The binder covers a largely nonpolar patch, edged with polar and charged side chains, on the helices and loops of YhcF, a GntR-family transcriptional regulator.

Target: MILDFNSEKAIYLQLAEAIEDNVLKDIFEEESQIPSTTEMSVSFKINPATAGKGVNLLVDEGIIYKKRGVGMFVSVGAKEKILSKRKESFYEGFICALINEAEKLNITKSEIIKMIERGFDDECN

Starting 69-residue minibinder: MSEPNLTPRERYERAFGERQGGLFIAYVETSDETEKARLFAEMQALTGLPPSHLRFYLNVFEDPYRRAQ

Predicted complex (target, then binder):
């Protein structure tokens, strides 16, 4: 089992994010079938209820839909929904953390802007 | 049921058995695309999983495995 049981983040959230990541990577194309909760429970060694909770979060958000008696599928527009959600949280999850760390290291705003420009140019390779 | 503090390799082997776990590890560790394709086909034959399901599991396993090296 590879999901991080030692993380502060709940397993069902990690599963939901993993499914979303693979939708963004086109591993799960829109309208394609994803693994059942049973298959994921076996493969990840997680409680079936936990796998179900992760999937149901995505169903509630309209990222996944269920066909009764057939399985679960990626919704049309799922990639756009995932991207929009993650862009909205980008400031809180990454920008604020970056600024807080920069303040600890006495890195100025001007220096951060230069680092960001360098990163977009080629340094994050 | 609490998980013990297993290494990523030990977790792979418990989850998938020794043969399938070994194929996952070999796939993650090679940078040769021809060898990756061969190992992928071998894992498909062994597991019977659709390609998208197998790629999903490999992606989820690859990231934590590399961090634990």
């Amino acid at each position: 089992m590879i999901l991080d049981f030692n993380s502060e983040k709940a397993i069902y959230l990690q599963l939901a994010e993993a499914i979303e990541d693979n939708v963004l990577k086109d591993i799960f194309e829109e309208e394609s079938q994803i693994p059942s909760t049973t298959e994921m429970s076996v493969s990840f060694k997680i409680n079936p209820a936990t796998a179900g909770k992760g999937v149901n979060l995505l169903v509630d958000e309209g990222i996944i839909y269920k066909k009764r008696g057939v399985g679960m599928f990626v919704s049309v527009g799922a990639k756009e929904k995932i991207l929009s959600k993650r862009k909205e949280s980008f400031y809180e999850g990454f920008i604020c953390a970056l600024i807080n760390e920069a303040e600890k290291l006495n890195i100025t705003k001007s220096e951060i802007i230069k680092m960001i420009e360098r990163g977009f140019d080629d340094e994050c390779n | 049921m609490s998980e013990p503090n297993l290494t990523p390799r030990e977790r792979y082997e418990r989850a998938f058995g020794e043969r399938q776990g070994g194929l996952f590890i070999a796939y993650v560790e090679t940078s040769d695309e021809t060898e990756k394709a061969r190992l992928f086909a071998e894992m498909q034959a062994l597991t019977g999983l659709p390609p998208s399901h197998l790629r999903f599991y490999l992606n989820v396993f690859e990231d934590p495995y590399r961090r634990a090296q």

All structures here are modeled, and every verdict on binding is predicted from them, not measured. Each candidate makes substitutions in the parent, the best binder so far. Residues belong to the binder unless marked as the target's.

Q: Tyr57 lies against target Pro35, Ser43 and Phe44 and hydrogen-bonds to target Glu39, while Val60 touches target Phe44. What follows from Tyr57 to Met with Val60 to Ala?

A: Predicted binding is far weaker, with no reliable placement of the binder. Losing the ring, its hydroxyl and valine's bulk probably leaves this patch poorly covered.

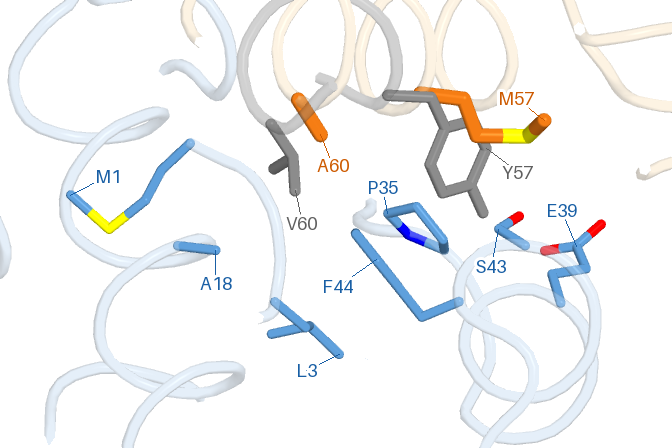
Tyr57 to Met and Val60 to Ala, with old side chains gray, new ones orange, and target residues, including Glu39 and Phe44, blue. Here and below, any dashes link polar atoms that lie close in one sampled model; the text goes by what most predictions agree on, which may be fewer bonds.

Q: Phe16 grazes target Ser43, and Phe56 nestles among target Ala18, Ile19, Asn22, Phe28, Pro35, Met40 and Phe44. How do Phe16 to Asn and Phe56 to Val fare?

A: The pair is computed to be highly unfavorable, and the binding mode becomes uncertain. Valine is likely too short for this nonpolar pocket, though Asn16 may contribute.

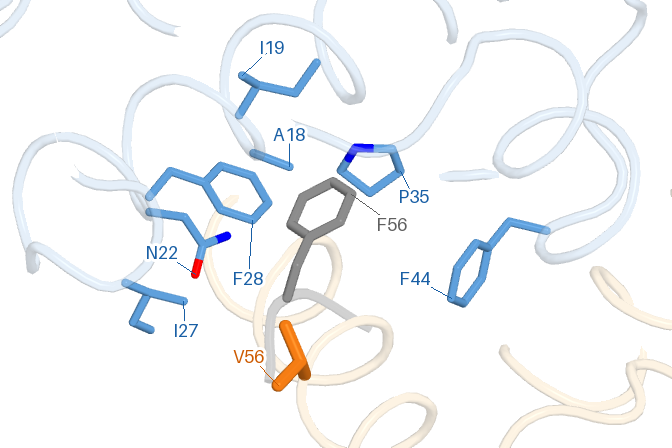
Phe56 to Val amid target Ile19, Phe28 and Phe44.

Q: Thr34 has no lasting target contact, Arg55 rests on target Ile27, and Asn59 hydrogen-bonds to target Asn22. What about Thr34 to Asp, Arg55 to Ala and Asn59 to Asp?

A: Predicted binding is stronger, and this candidate becomes the parent. Ala55 and Asp59 keep the old contacts, Asp59 adds a salt bridge to target Lys25, and Asp34 stays uninvolved. More negative charge near that lysine plausibly helps, but no substitution was tested alone.

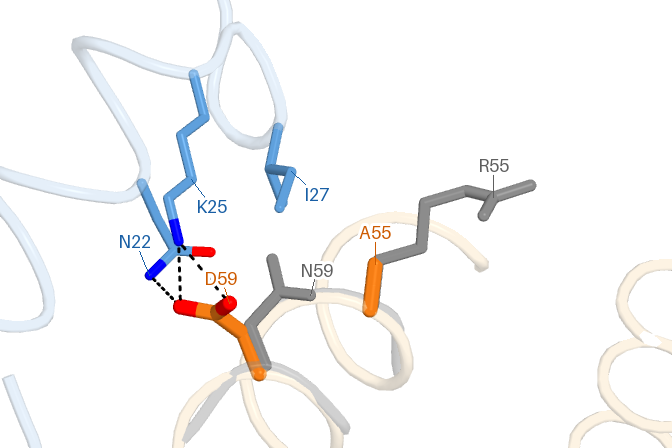
Asn59 to Asp and Arg55 to Ala beside target Asn22, Lys25 and Ile27.

Q: Arg14 brushes target Lys45, and Ile25 makes no regular contact. How do Arg14 to Val and Ile25 to Leu compare with the parent?

A: They are computed to be unfavorable. Val14 rests against target Lys45 and Leu25 stays off the interface, so the contacts leave the decline unexplained.

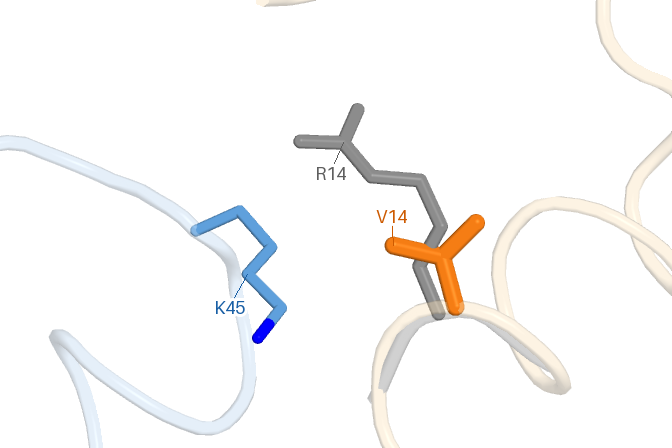
Arg14 to Val near target Lys45.

Q: Loop residue Asn5 hydrogen-bonds to target Asn6, and Arg14 skims target Lys45. What do Asn5 to Ile and Arg14 to Tyr do?

A: Predicted binding weakens, although Tyr14 contacts target Lys45 and makes a backbone hydrogen bond with it. Ile5 touches target Asn6 without the hydrogen bond, one possible cost.

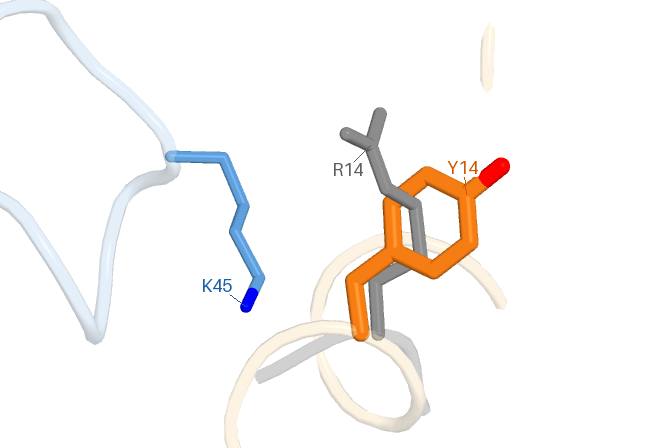
Arg14 to Tyr near target Lys45.

Q: Arg11 leans on target Phe5, and Pro64 just reaches target Ile2. What comes of Arg11 to Ser with Pro64 to Ala?

A: The pair is computed to be favorable and is carried forward. Both new residues contact target Ile2, perhaps letting the target's N-terminal segment settle more snugly.

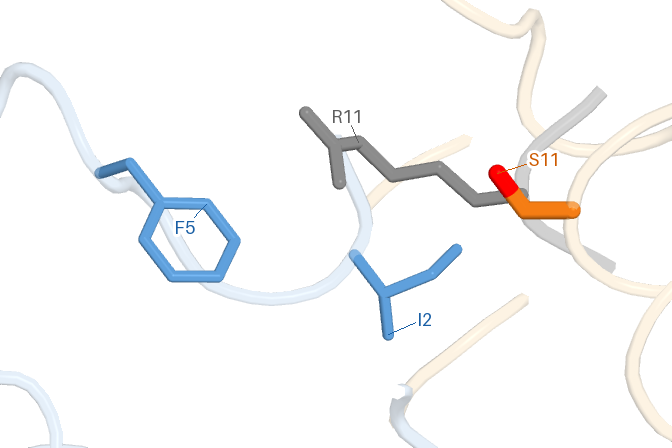
Arg11 to Ser beside target Ile2 and Phe5.

Q: Leu6 grazes target Met1, while His53 sits against target Ile34 and Pro35 and hydrogen-bonds to target Glu39. How do Leu6 to Ile and His53 to Arg fare?

A: Predicted binding falls sharply, and no dependable complex emerges. Arginine could complement the glutamate's charge, but may fit poorly where a compact ring sat.

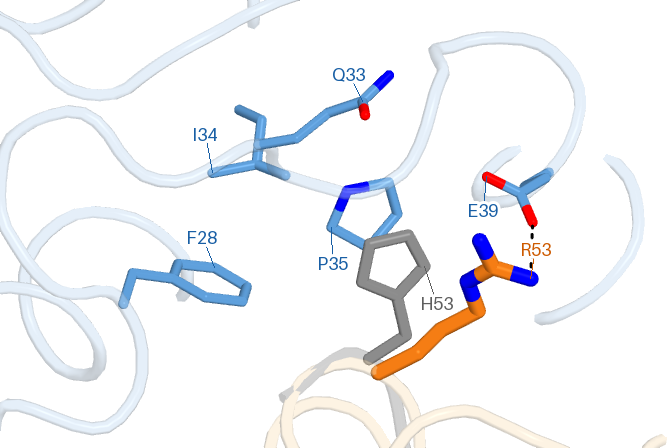
His53 to Arg near target Ile34, Pro35 and Glu39.

Q: Arg14 lies along target Lys45, and Phe56 fills the pocket around target Ile19 and Phe28. What follows from Arg14 to Ala with Phe56 to Arg?

A: This candidate is computed to be very unfavorable and cannot be placed reliably. Burying a charge among nonpolar side chains is the likely problem.

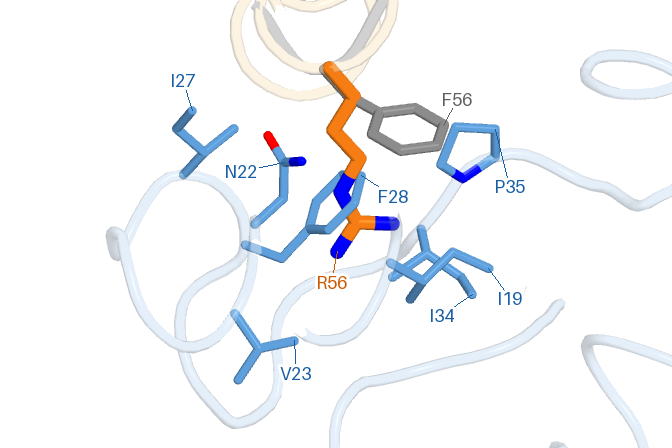
Phe56 to Arg, overlaid on the parent's pose, near target Ile19 and Phe28.

Q: Arg14 touches target Lys45, and His53 and Tyr57 both hydrogen-bond to target Glu39. What about Arg14 to Trp, His53 to Asn and Tyr57 to Val?

A: Much weaker binding is predicted, without a trustworthy arrangement. Removing both rings probably undoes the packing and hydrogen bonding around target Pro35 and Glu39.

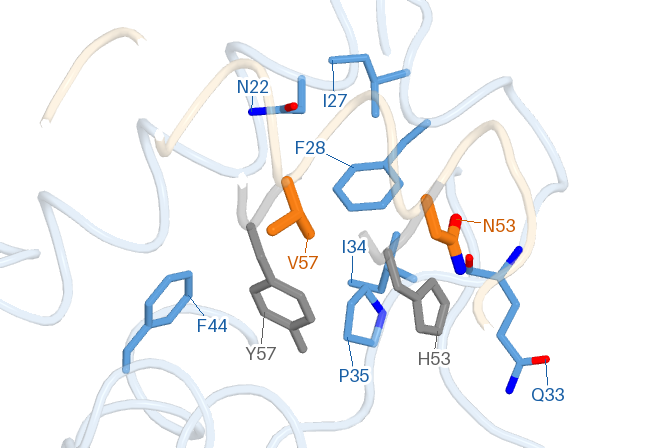
Tyr57 to Val and His53 to Asn, overlaid on the parent's pose, near target Pro35 and Phe44.

Q: Ser11 touches target Ile2, and Tyr12 has no consistent target partner. What do Ser11 to Glu and Tyr12 to Phe do?

A: They strengthen predicted binding, and both enter the parent. Glu11 keeps the contact and forms a salt bridge with target Lys45, while Arg14 gains hydrogen bonds to the backbone of target Val42 and Ser43. This polar network likely explains the gain, though Phe12, still without contacts, could act indirectly.

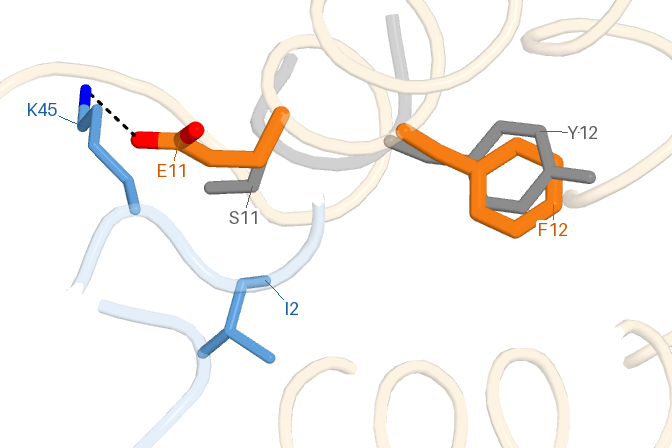
Ser11 to Glu and Tyr12 to Phe, with target Ile2 and Lys45.

Q: Phe56 occupies the pocket, Tyr57 spans target Pro35, Glu39 and Phe44, and Asp59 pairs with target Asn22 and Lys25. How do Phe56 to Trp, Tyr57 to Trp and Asp59 to Ala fare?

A: The combination is computed to be strongly unfavorable, and the binder sits differently. Trp57 still hydrogen-bonds to target Glu39, but Trp56 loses target Ala18, Asn22, Met40 and Phe44, and the salt bridge at 59 disappears. The larger rings may not fit the original arrangement.

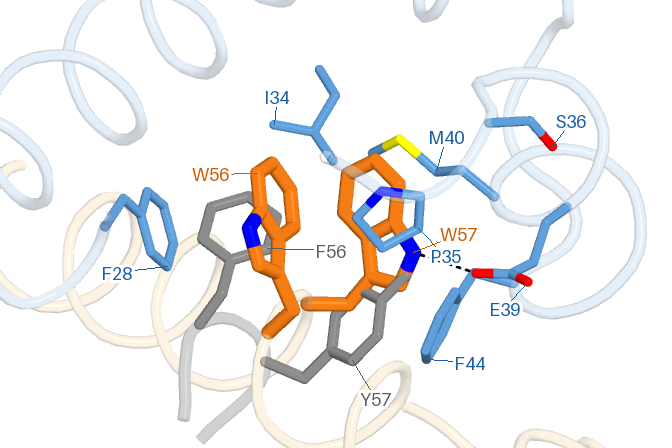
Phe56 to Trp and Tyr57 to Trp near target Phe28, Glu39 and Phe44.

Q: Glu11 pairs with target Lys45 and, like Ala64, touches target Ile2. What comes of Glu11 to Arg with Ala64 to Ile?

A: Predicted binding is weaker. Arg11 only brushes target Phe5, Ile64 grazes target Leu3, and both the salt bridge and Arg14's hydrogen bonds vanish. Reversing the charge near the lysine probably disrupts that network.

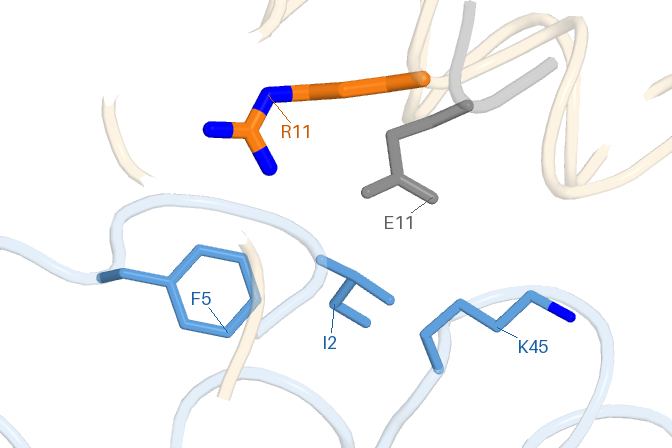
Glu11 to Arg with target Ile2, Phe5 and Lys45.

Q: Glu11 engages target Ile2 and Lys45, and Phe61 lies against target Ile2 and Phe44. What about Glu11 to Phe and Phe61 to Asp?

A: A large loss of binding is predicted, with no well-defined docking. The pair presumably sacrifices a salt bridge while pressing a charge onto nonpolar surface.

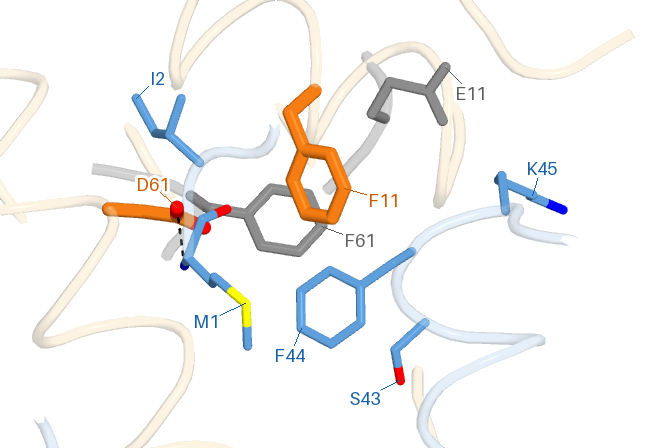
Glu11 to Phe and Phe61 to Asp near target Ile2, Phe44 and Lys45.

Q: Phe61 contacts target Ile2 and Phe44, while Arg67 touches target Asp4 and hydrogen-bonds to the backbone of target Met1 and Ile2. How do Phe61 to Leu and Arg67 to Ala fare?

A: They are computed to be very unfavorable, leaving the binder's position uncertain. Reduced packing, lost hydrogen bonds or both could be responsible.

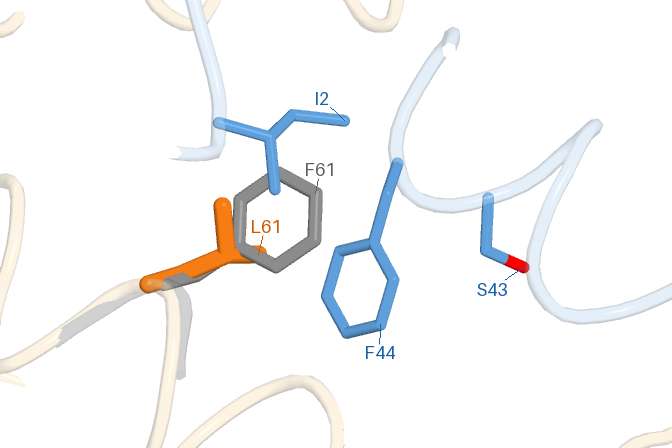
Phe61 to Leu near target Ile2, Ser43 and Phe44.

Q: Ala15 rests on target Ser43, and Arg67 holds the target's N-terminal backbone. What follows from Ala15 to Gln with Arg67 to Lys?

A: Weaker binding is predicted. Gln15 keeps its contact, but Lys67 has no lasting partner, and Glu11's salt bridge and Arg14's hydrogen bonds are lost. Positive charge alone may not replace arginine's branched array of hydrogen-bond donors.

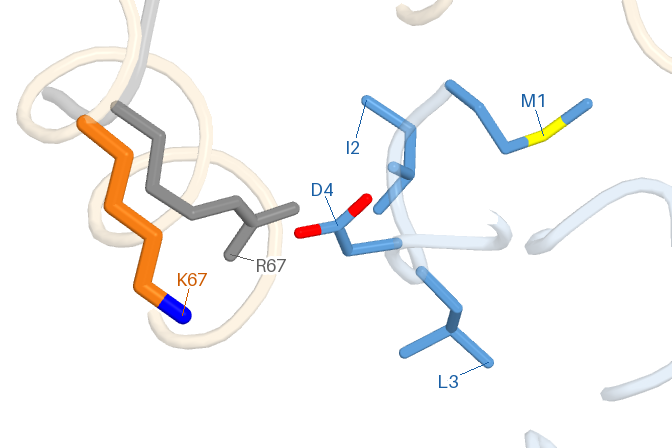
Arg67 to Lys beside target Met1, Ile2 and Asp4.

Q: Phe16 touches target Ser43, and Arg67 bonds to the backbone of target Met1 and Ile2. What do Phe16 to Leu and Arg67 to Trp do?

A: Predicted binding is far weaker. Leu16 loses contact, Trp67 merely rests on target Ile2, Glu11 leaves that residue, and Arg14's hydrogen bonds disappear. Added bulk seems a poor exchange for those anchors.

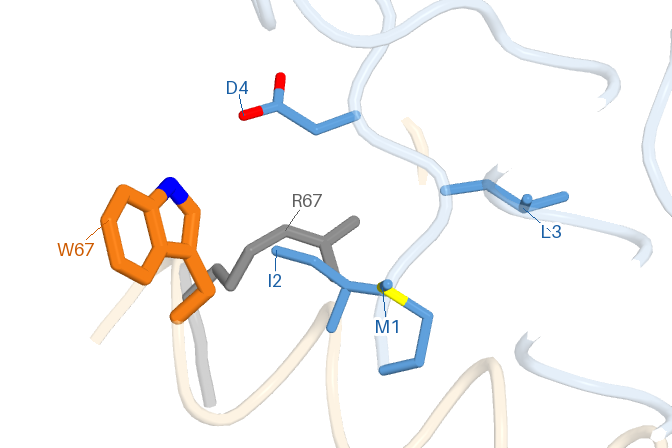
Arg67 to Trp beside target Met1, Ile2 and Asp4.

The best design overall carries Arg11 to Glu (by way of Ser), Tyr12 to Phe, Thr34 to Asp, Arg55 to Ala, Asn59 to Asp and Pro64 to Ala. Its interface is modeled with confidence, and its predicted binding is far stronger than the starting design's.

Final sequence: MSEPNLTPREEFERAFGERQGGLFIAYVETSDEDEKARLFAEMQALTGLPPSHLAFYLDVFEDAYRRAQ

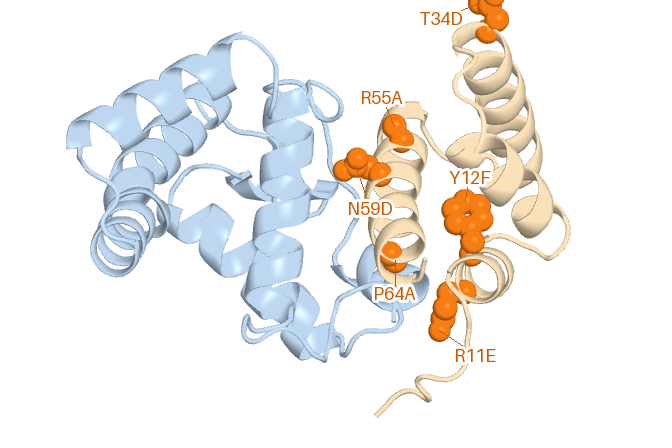
The final complex, with the target pale blue, the binder pale orange and side chains that differ from the start as orange spheres.

The predictions favor a core on the binder's fourth helix: Phe56 in the nonpolar pocket, His53 and Tyr57 as rings that hydrogen-bond to target Glu39, and nonpolar Val60 and Phe61 against target Phe44. Around it, they favor acidic residues at 11 and 59 facing target Lys45 and Lys25, alanines at 55 and 64, and arginines at 14 and 67 that reach the target's backbone. Because substitutions always came in groups, these individual roles are inferred. The models argue against shrinking, enlarging or charging the core's rings, and against replacing the side chains that make the surrounding salt bridges and hydrogen bonds.